User: This site on a DUF2492 family protein from Bacteroidota mixes glutamates, exposed loop backbone and greasy side chains. How can a nanobody cover the hydrophobic parts while giving the polar groups partners?

Target: MQQITKGMNNIKHIHEVIFLIEKNNEQWTPEELIEAIGNTWGADVHFGACSGNAFPKENALNFLIDRQKVVLSEEAKVALHPSMQICGGHEGF

Starting nanobody: QWQLVESGGGLVQAGGSLRLSCTASGFTISDFIMGWYRQTAGNEREWVAAIYRRGSTYYADSVKGRFTISRDNAKNTVYLQMNSLKPEDTAVYYCAAMRLFTSSSSGLRRYWGQGTPVTVSS

Folding the sequences together gives this model.
Amino acid sequence: MQQITKGMNNIKHIHEVIFLIEKNNEQWTPEELIEAIGNTWGADVHFGACSGNAFPKENALNFLIDRQKVVLSEEAKVALHPSMQICGGHEGF
Amino acid sequence: QWQLVESGGGLVQAGGSLRLSCTASGFTISDFIMGWYRQTAGNEREWVAAIYRRGSTYYADSVKGRFTISRDNAKNTVYLQMNSLKPEDTAVYYCAAMRLFTSSSSGLRRYWGQGTPVTVSS
């Protein structure tokens, strides 16, 4: 469990999820977003920011909501937060 | 060049209504997430309402049920209908357009209008 484990070789930056959401402009529910992430990068994909441990795709949406990057629209679709900011390259948030 | 021009602000008594307009030139509003923000003296701009490229809307809790964002793509104009106004709604209101073109911070584009002041008297 300590070295390379299932999923640890398939790590993307969390900003890739932000861009995926933007390209798919409020089309997905939370469950559809998780499915789309898996279809895009594989079911075992994990995400990282500039610091902290990588986390599985199921945690991506809550991570982004907690940092005010993403919201649910009034139709319960995943969308960019209107005030979202992106740090320059390192810090995802 | 790209420009956003707000209008429709003014002085209104509490409980009253105003309709703000924001007309864009140099770009097409339906290509962007359009939003209204407001700012009081000494504070950061606070987001109020957004209309997304596909037409869905999102509101700050403080205005939900009282404010409605809408757009007319043929006029390249976004509106904010403000009802049941309170003195706490007093601010300069700004229109903005936002779009993320890449996954990097340099791909985030945000354009601002000059603002239209709203004063709600008690």
């Amino acid at each position: 469990m300590q070295q390379i484990t299932k999923g640890m070789n398939n790590i993307k930056h969390i900003h890739e999820v932000i861009f995926l959401i933007e390209k798919n402009n409020e089309q997905w529910t939370p469950e559809e977003l998780i499915e789309a992430i898996g279809n895009t990068w594989g079911a075992d994909v994990h995400f990282g920011a500039c610091s902290g441990n990588a986390f599985p795709k199921e945690n991506a949406l809550n991570f982004l909501i907690d940092r005010q990057k993403v919201v649910l629209s009034e139709e319960a679709k995943v969308a960019l937060h209107p005030s979202m900011q992106i740090c320059g390259g390192h810090e995802g948030f | 060049q790209w420009q956003l021009v707000e209008s429709g602000g003014g002085l209104v008594q509490a409980g009253g209504s105003l309709r703000l307009s924001c007309t864009a030139s140099g770009f097409t509003i339906s290509d962007f997430i359009m939003g209204w923000y407001r700012q009081t003296a000494g504070n950061e701009r606070e987001w109020v309402a957004a209309i997304y490229r596909r037409g869905s809307t999102y509101y700050a809790d403080s205005v939900k049920g009282r404010f409605t964002i809408s757009r007319d793509n043929a006029k390249n104009t976004v509106y904010l209908q403000m009802n049941s106004l309170k003195p706490e709604d007093t601010a300069v209101y700004y229109c903005a357009a936002m779009r993320l073109f890449t996954s990097s911070s340099s791909g985030l584009r945000r354009y601002w209008g000059q603002g239209t002041p709203v004063t709600v008297s008690s």

Model: Every structure and binding effect here is computed, and none is measured. Initially, the nanobody's CDR2 loop reaches target Glu22, Glu26 and Glu74, its framework meets target Pro82, and CDR3 covers target Phe19, Met84 and Ile86. Numbering runs sequentially along each chain, without an antibody scheme. Each mutant is built from and compared with the incumbent, the best design so far.

User: Tell me what R54L+R110S does to affinity for the target.

Model: It lowers predicted affinity sharply. In CDR2, Arg54 lies against target Asn25 and Gln27, while Arg110 in CDR3 hydrogen-bonds to the backbone of target Pro82 and Met84. Serine may be too short to keep those bonds, but the mutant has no reliable pose to inspect.

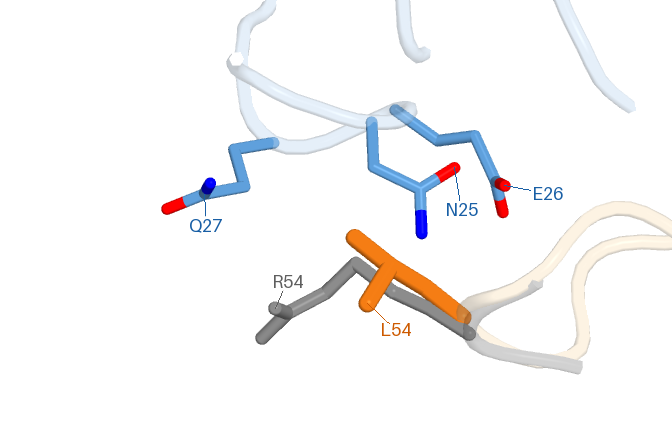
R54L overlaid on the incumbent's pose near target Asn25, Glu26 and Gln27, with the old side chain gray, the new orange and target residues blue. These views use one predicted model apiece and draw its polar contacts as dashes; the text follows the consensus of the predictions, so the two can differ.

User: Does Y52N+S56Y+M98L+S103Y improve binding?

Model: No, predicted binding is far worse, with no convincing placement. The incumbent's Tyr52 hydrogen-bonds to the backbone of target Leu80, and its Ser56 to target Glu26. In CDR3, Met98 touches target Pro82 and Ser103 touches target Phe19. Disturbing any of these could contribute.

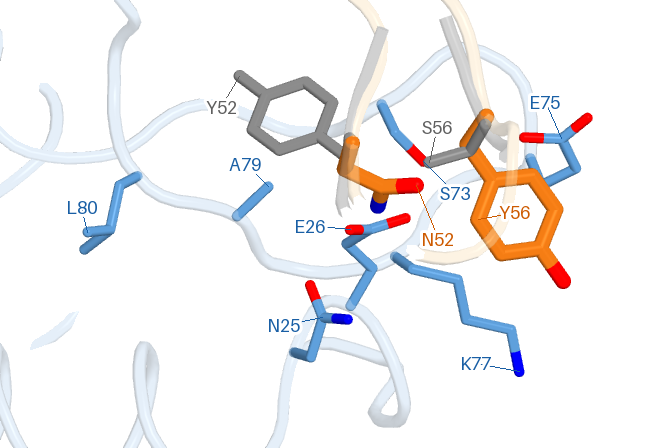
Y52N+S56Y overlaid on the incumbent's pose near target Glu26, Ala79 and Leu80.

User: Does the S56N+Y58N mutant bind more tightly than the incumbent?

Model: Yes, it is predicted to bind more tightly, and it becomes the incumbent. Binder position 56 trades a hydrogen bond with target Glu26 for packing against Glu75. Where Tyr58 rests on target Val71 and Pro82, Asn58 hydrogen-bonds to the backbone of target Leu72 and touches Ser73. A small amide may suit this exposed strand, though the two replacements share the credit.

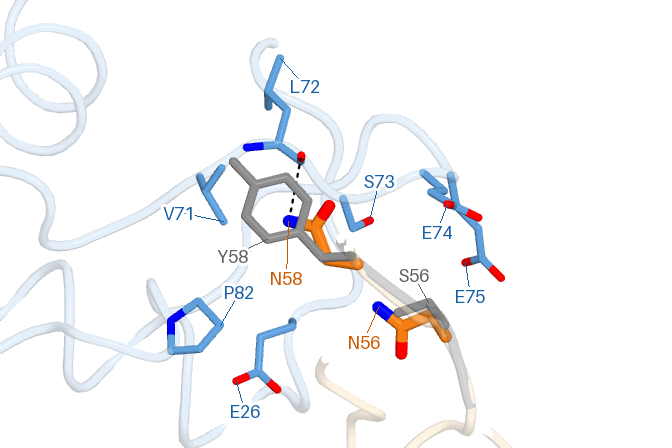
S56N+Y58N beside target Leu72, Ser73 and Glu75.

User: What does Y52P+R53G+R54Y+T102S do to binding?

Model: It greatly weakens modelled binding and leaves the pose uncertain. Arg53 forms salt bridges with target Glu22 and Glu26, and Arg54 with target Glu75. Both charges go, along with the binder's Tyr52 ring, and proline beside glycine may reshape CDR2. The change at Thr102, against target Phe19, is chemically milder.

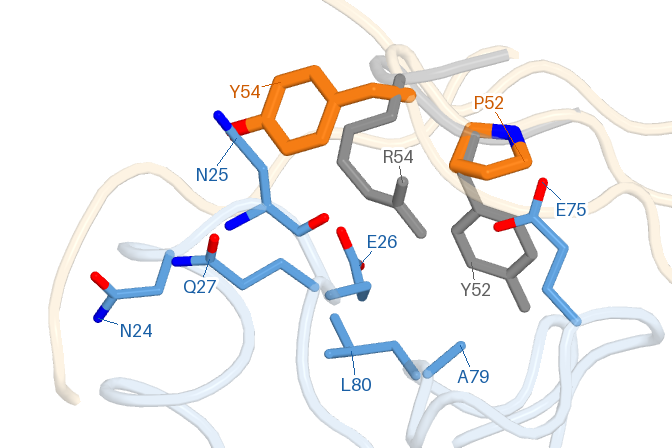
Y52P+R54Y overlaid on the incumbent's pose near target Glu26, Glu75 and Leu80.

User: Tell me how Y52I+R53Q+T57H+Y59K affects affinity.

Model: Computed affinity falls steeply, and no dependable pose emerges. Isoleucine lacks Tyr52's hydrogen-bonding hydroxyl, and glutamine cannot reproduce Arg53's salt bridges. Binder Thr57 and Tyr59 both meet target Glu74, so two stretches of the CDR2 interface change together.

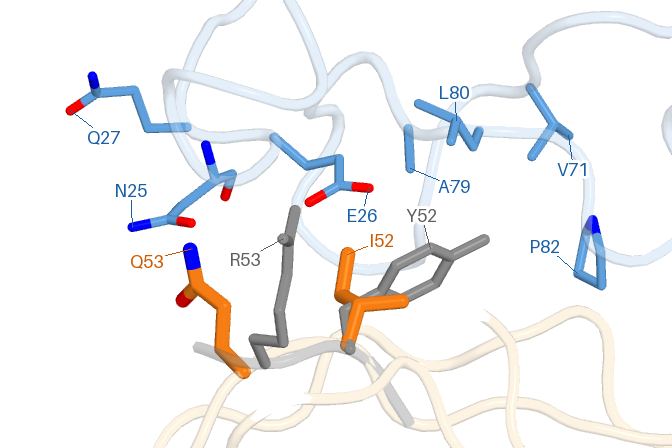
Y52I+R53Q overlaid on the incumbent's pose near target Asn25, Glu26 and Leu80.

User: Does R54N+M98F+F101P+S103R improve binding to the target?

Model: Yes, predicted binding improves, and all four replacements carry forward. Asn54 keeps a hydrogen bond to the backbone of target Asn25. Phe98 covers target Pro82 and Met84, where methionine meets Leu80 and Pro82. Pro101 gains contact with target Phe19, while position 103 still has no steady partner. A closer hydrophobic fit of CDR3 may outweigh the lost Arg54 salt bridge.

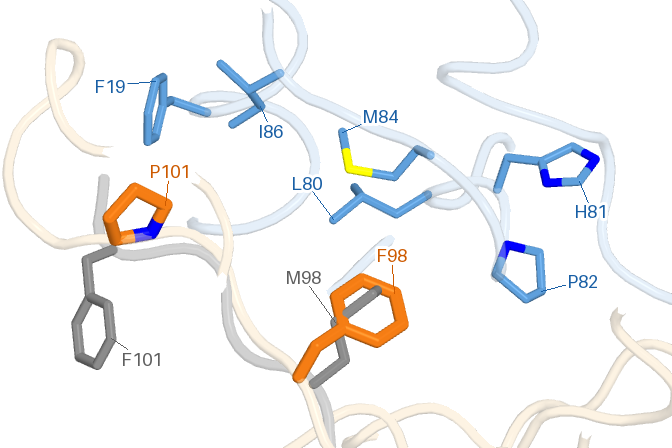
M98F+F101P beside target Phe19, Pro82 and Met84.

User: Is N56G+R110Y a tighter binder than the incumbent?

Model: No, it is expected to be much weaker. Gly56 loses the packing against target Glu75. Tyr110 keeps hydrogen bonds to the backbone of target Pro82 and Met84 but gives up Ser83, and binder Phe98 comes off target Met84. Those bonds apparently cannot make up for thinner packing or a more flexible CDR2.

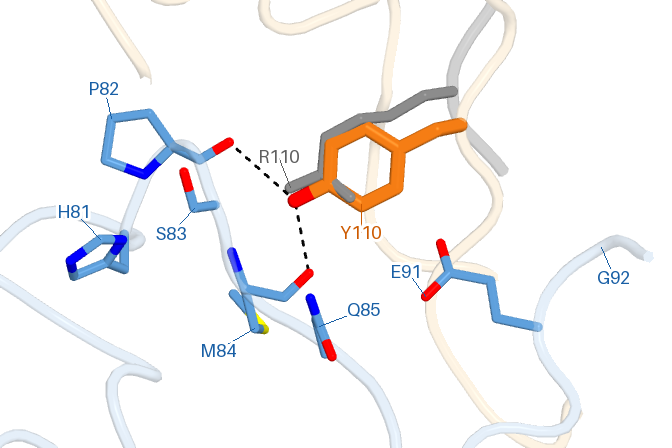
R110Y beside target Pro82, Ser83 and Met84.

User: What does I29V+N54G+N56S+F98I do to binding?

Model: It weakens predicted binding greatly, and the pose shifts. Ile98 loses phenylalanine's hold on target Pro82 and Met84, and Gly54 only grazes target Asn25 instead of hydrogen-bonding to it. Binder Asn58 also loses its bond to target Leu72. Ser56 still meets target Glu75, and position 29 in CDR1 has no steady contact either way.

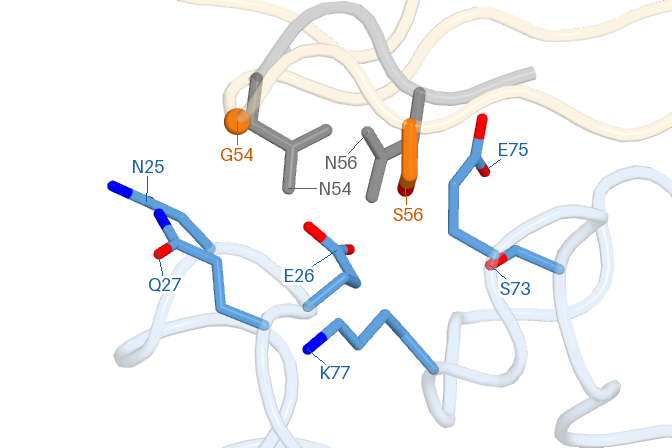
N54G+N56S beside target Asn25, Gln27 and Glu75.

User: Tell me what R53L+R103Q+S106M+G107Y does to affinity.

Model: It lowers modelled affinity drastically, leaving no trustworthy pose. Leucine's side chain cannot replace Arg53's hydrogen bonds to target Asn25 and the Glu22 backbone. The three CDR3 positions have no steady target contacts in the incumbent, though added bulk at 106 and 107 could distort that loop.

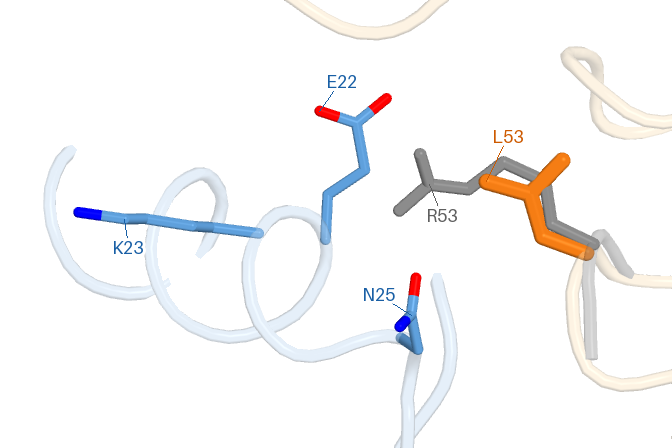
R53L overlaid on the incumbent's pose near target Glu22, Lys23 and Asn25.

User: Does N54Q+L100N+L108F+R110G improve binding?

Model: No, computed binding is far worse and the pose is unresolved. Leu100 nestles among target Ile18, Phe19, Leu80 and Met84, probably a poor setting for polar asparagine. The mutant also removes Arg110's side chain, enlarges Leu108 against target Met84 and Ile86, and lengthens the amide facing target Asn25.

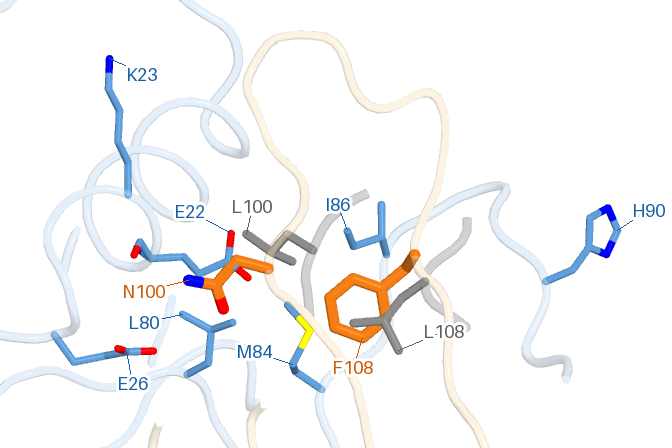
L100N+L108F overlaid on the incumbent's pose near target Leu80, Met84 and Ile86.

User: Does N58D+S104G bind more tightly than the incumbent?

Model: No, predicted binding is much weaker, without a settled pose. Asn58 hydrogen-bonds to the backbone of target Leu72. Aspartate has a similar shape but lacks the amide donor and brings negative charge toward an acidic loop. That may be the trouble, although Ser104, which touches target Phe19, changes too.

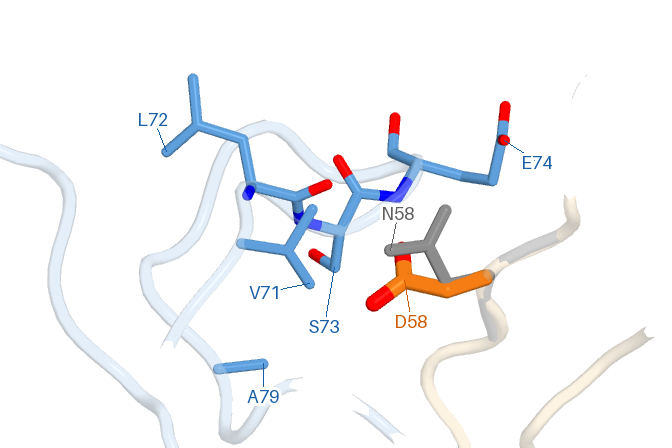
N58D overlaid on the incumbent's pose near target Leu72, Ser73 and Glu74.

User: What does Y59H+F98E do to binding?

Model: It weakens modelled binding severely, and no clear pose remains. Glutamate replaces the ring covering target Pro82 and Met84, and burying a charge there is likely costly. Histidine may also alter position 59's packing against target Glu74.

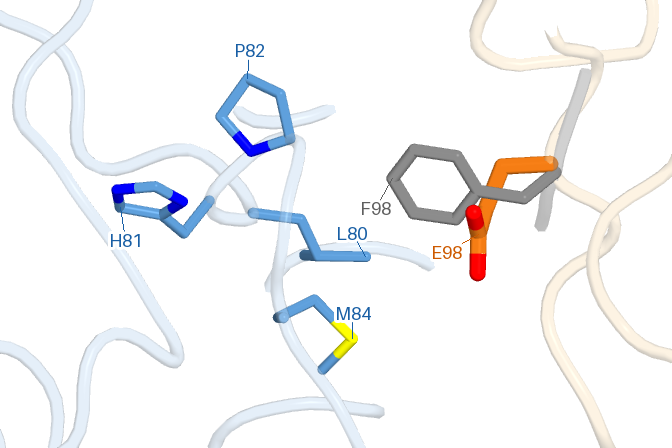
F98E overlaid on the incumbent's pose near target Leu80, Pro82 and Met84.

User: Tell me how N58I+F98L affects affinity.

Model: It leaves predicted affinity about unchanged, so the incumbent stays. Ile58 exchanges the bond to target Leu72 for packing against Val71, and Leu98 only brushes target Pro82. Meanwhile, binder Arg53 and Arg103 gain salt bridges to target Glu26 and Glu16, respectively. These gains may offset the losses.

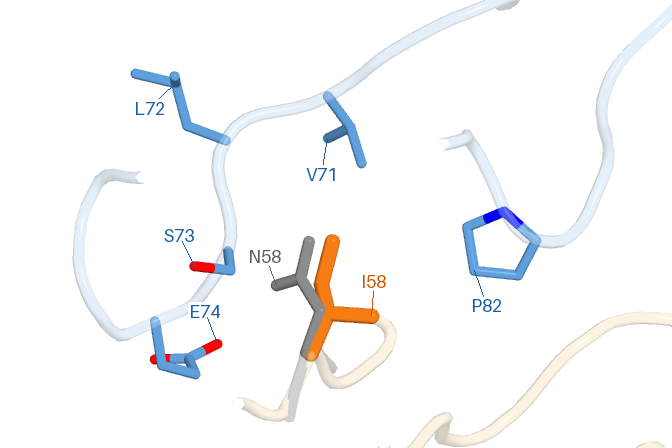
N58I beside target Val71, Leu72 and Ser73.

User: Does L100V+Y111L improve binding to the target?

Model: No, it makes predicted binding worse. Val100 still touches target Ile18, Phe19 and Leu80 but loses Glu22 and Met84. Binder position 111 has no steady contact before or after. Leucine's extra reach therefore seems useful, though an indirect effect of Y111L remains possible.

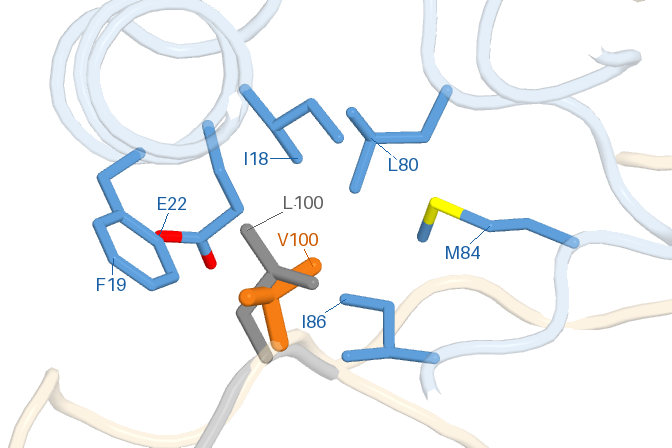
L100V beside target Ile18, Phe19, Glu22 and Met84.

User: Does the Y52R+Y59F mutant bind more tightly?

Model: No, it is expected to bind far more weakly, and its placement is uncertain. Tyr52 fits against target Glu26 and Ala79 while bonding to the Leu80 backbone. Flexible arginine may not reproduce that fit, despite its complementary charge. Phe59 keeps the ring that meets target Glu74, making it the less likely cause.

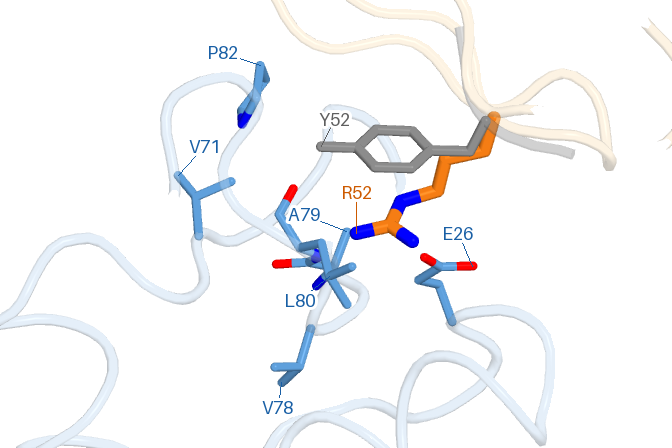
Y52R overlaid on the incumbent's pose near target Glu26, Ala79 and Leu80.

User: What does A50R+Y52F+T57P+R110W do to binding?

Model: It greatly weakens computed binding, with no credible pose. Arginine may crowd the spot where Ala50 meets target Pro82, and Phe52 lacks tyrosine's hydroxyl. Proline removes the backbone NH at position 57, which pairs with the backbone of target Glu74. Tryptophan also replaces Arg110's several hydrogen-bond donors with a bulky ring.

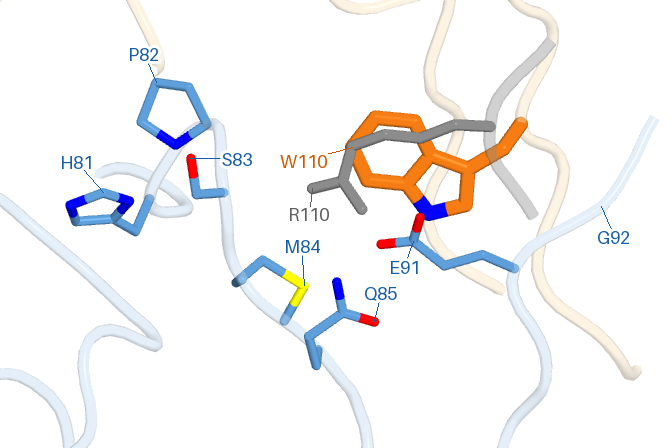
R110W overlaid on the incumbent's pose near target Pro82, Ser83 and Met84.

User: Tell me what Y59I+T102G does to affinity.

Model: It raises predicted affinity, making this the incumbent. Ile59 keeps the packing against target Glu74 and adds a hydrogen bond through its own backbone. Position 102 has no steady contact in either form, but binder Pro101 now meets target Ile86, and binder Arg103 pairs with target Glu16. Glycine may let CDR3 settle differently, though neither replacement is tested alone.

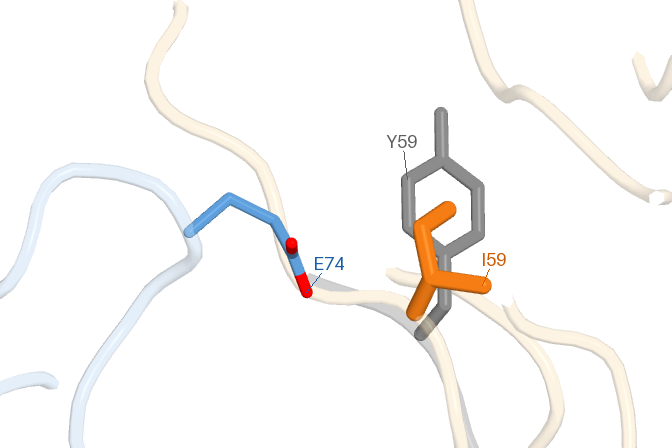
Y59I beside target Glu74.

User: Which design is best overall?

Model: The one carrying R54N+S56N+Y58N+Y59I+M98F+F101P+T102G+S103R. It is predicted to bind far better than the starting nanobody, with a confidently modelled interface.

Final nanobody: QWQLVESGGGLVQAGGSLRLSCTASGFTISDFIMGWYRQTAGNEREWVAAIYRNGNTNIADSVKGRFTISRDNAKNTVYLQMNSLKPEDTAVYYCAAFRLPGRSSSGLRRYWGQGTPVTVSS

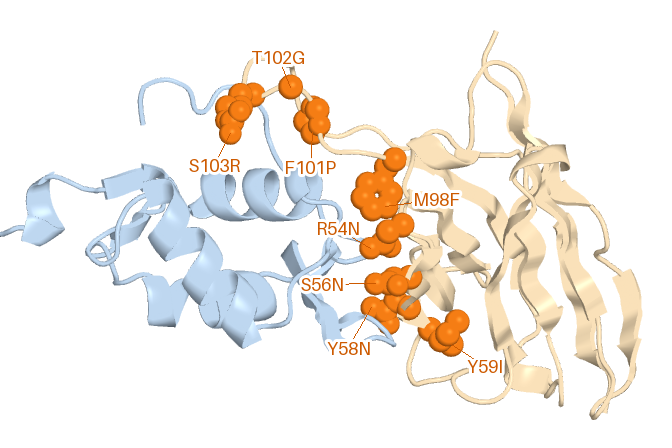
The whole final complex, with the target pale blue, the binder pale orange and side chains that differ from the start as orange spheres.

User: What does this target want from a binder?

Model: The predictions favor a hydrophobic center ringed by hydrogen bonds to target backbone. In the center, binder Tyr37, Trp47, a small Ala50 and an aromatic Phe98 surround target Pro82. Binder Leu100 spans target Phe19 and Met84, while binder Pro101 and Leu108 cover target Ile86.

Around that, they favor Tyr52 for the backbone of target Leu80, Arg110 for that of target Pro82 and Met84, and Arg53 for target Glu22. Asparagines suit binder positions 54, 56 and 58, although Ile58 with Leu98 does about as well. Ile59, against target Glu74, is favored together with Gly102.

Because the replacements all come in groups, individual blame is an inference. Still, the predictions argue against acidic side chains at binder positions 58 and 98, shorter or polar ones at 100, glycine at 54 or 56, and giving up Tyr52, Arg53 or Arg110.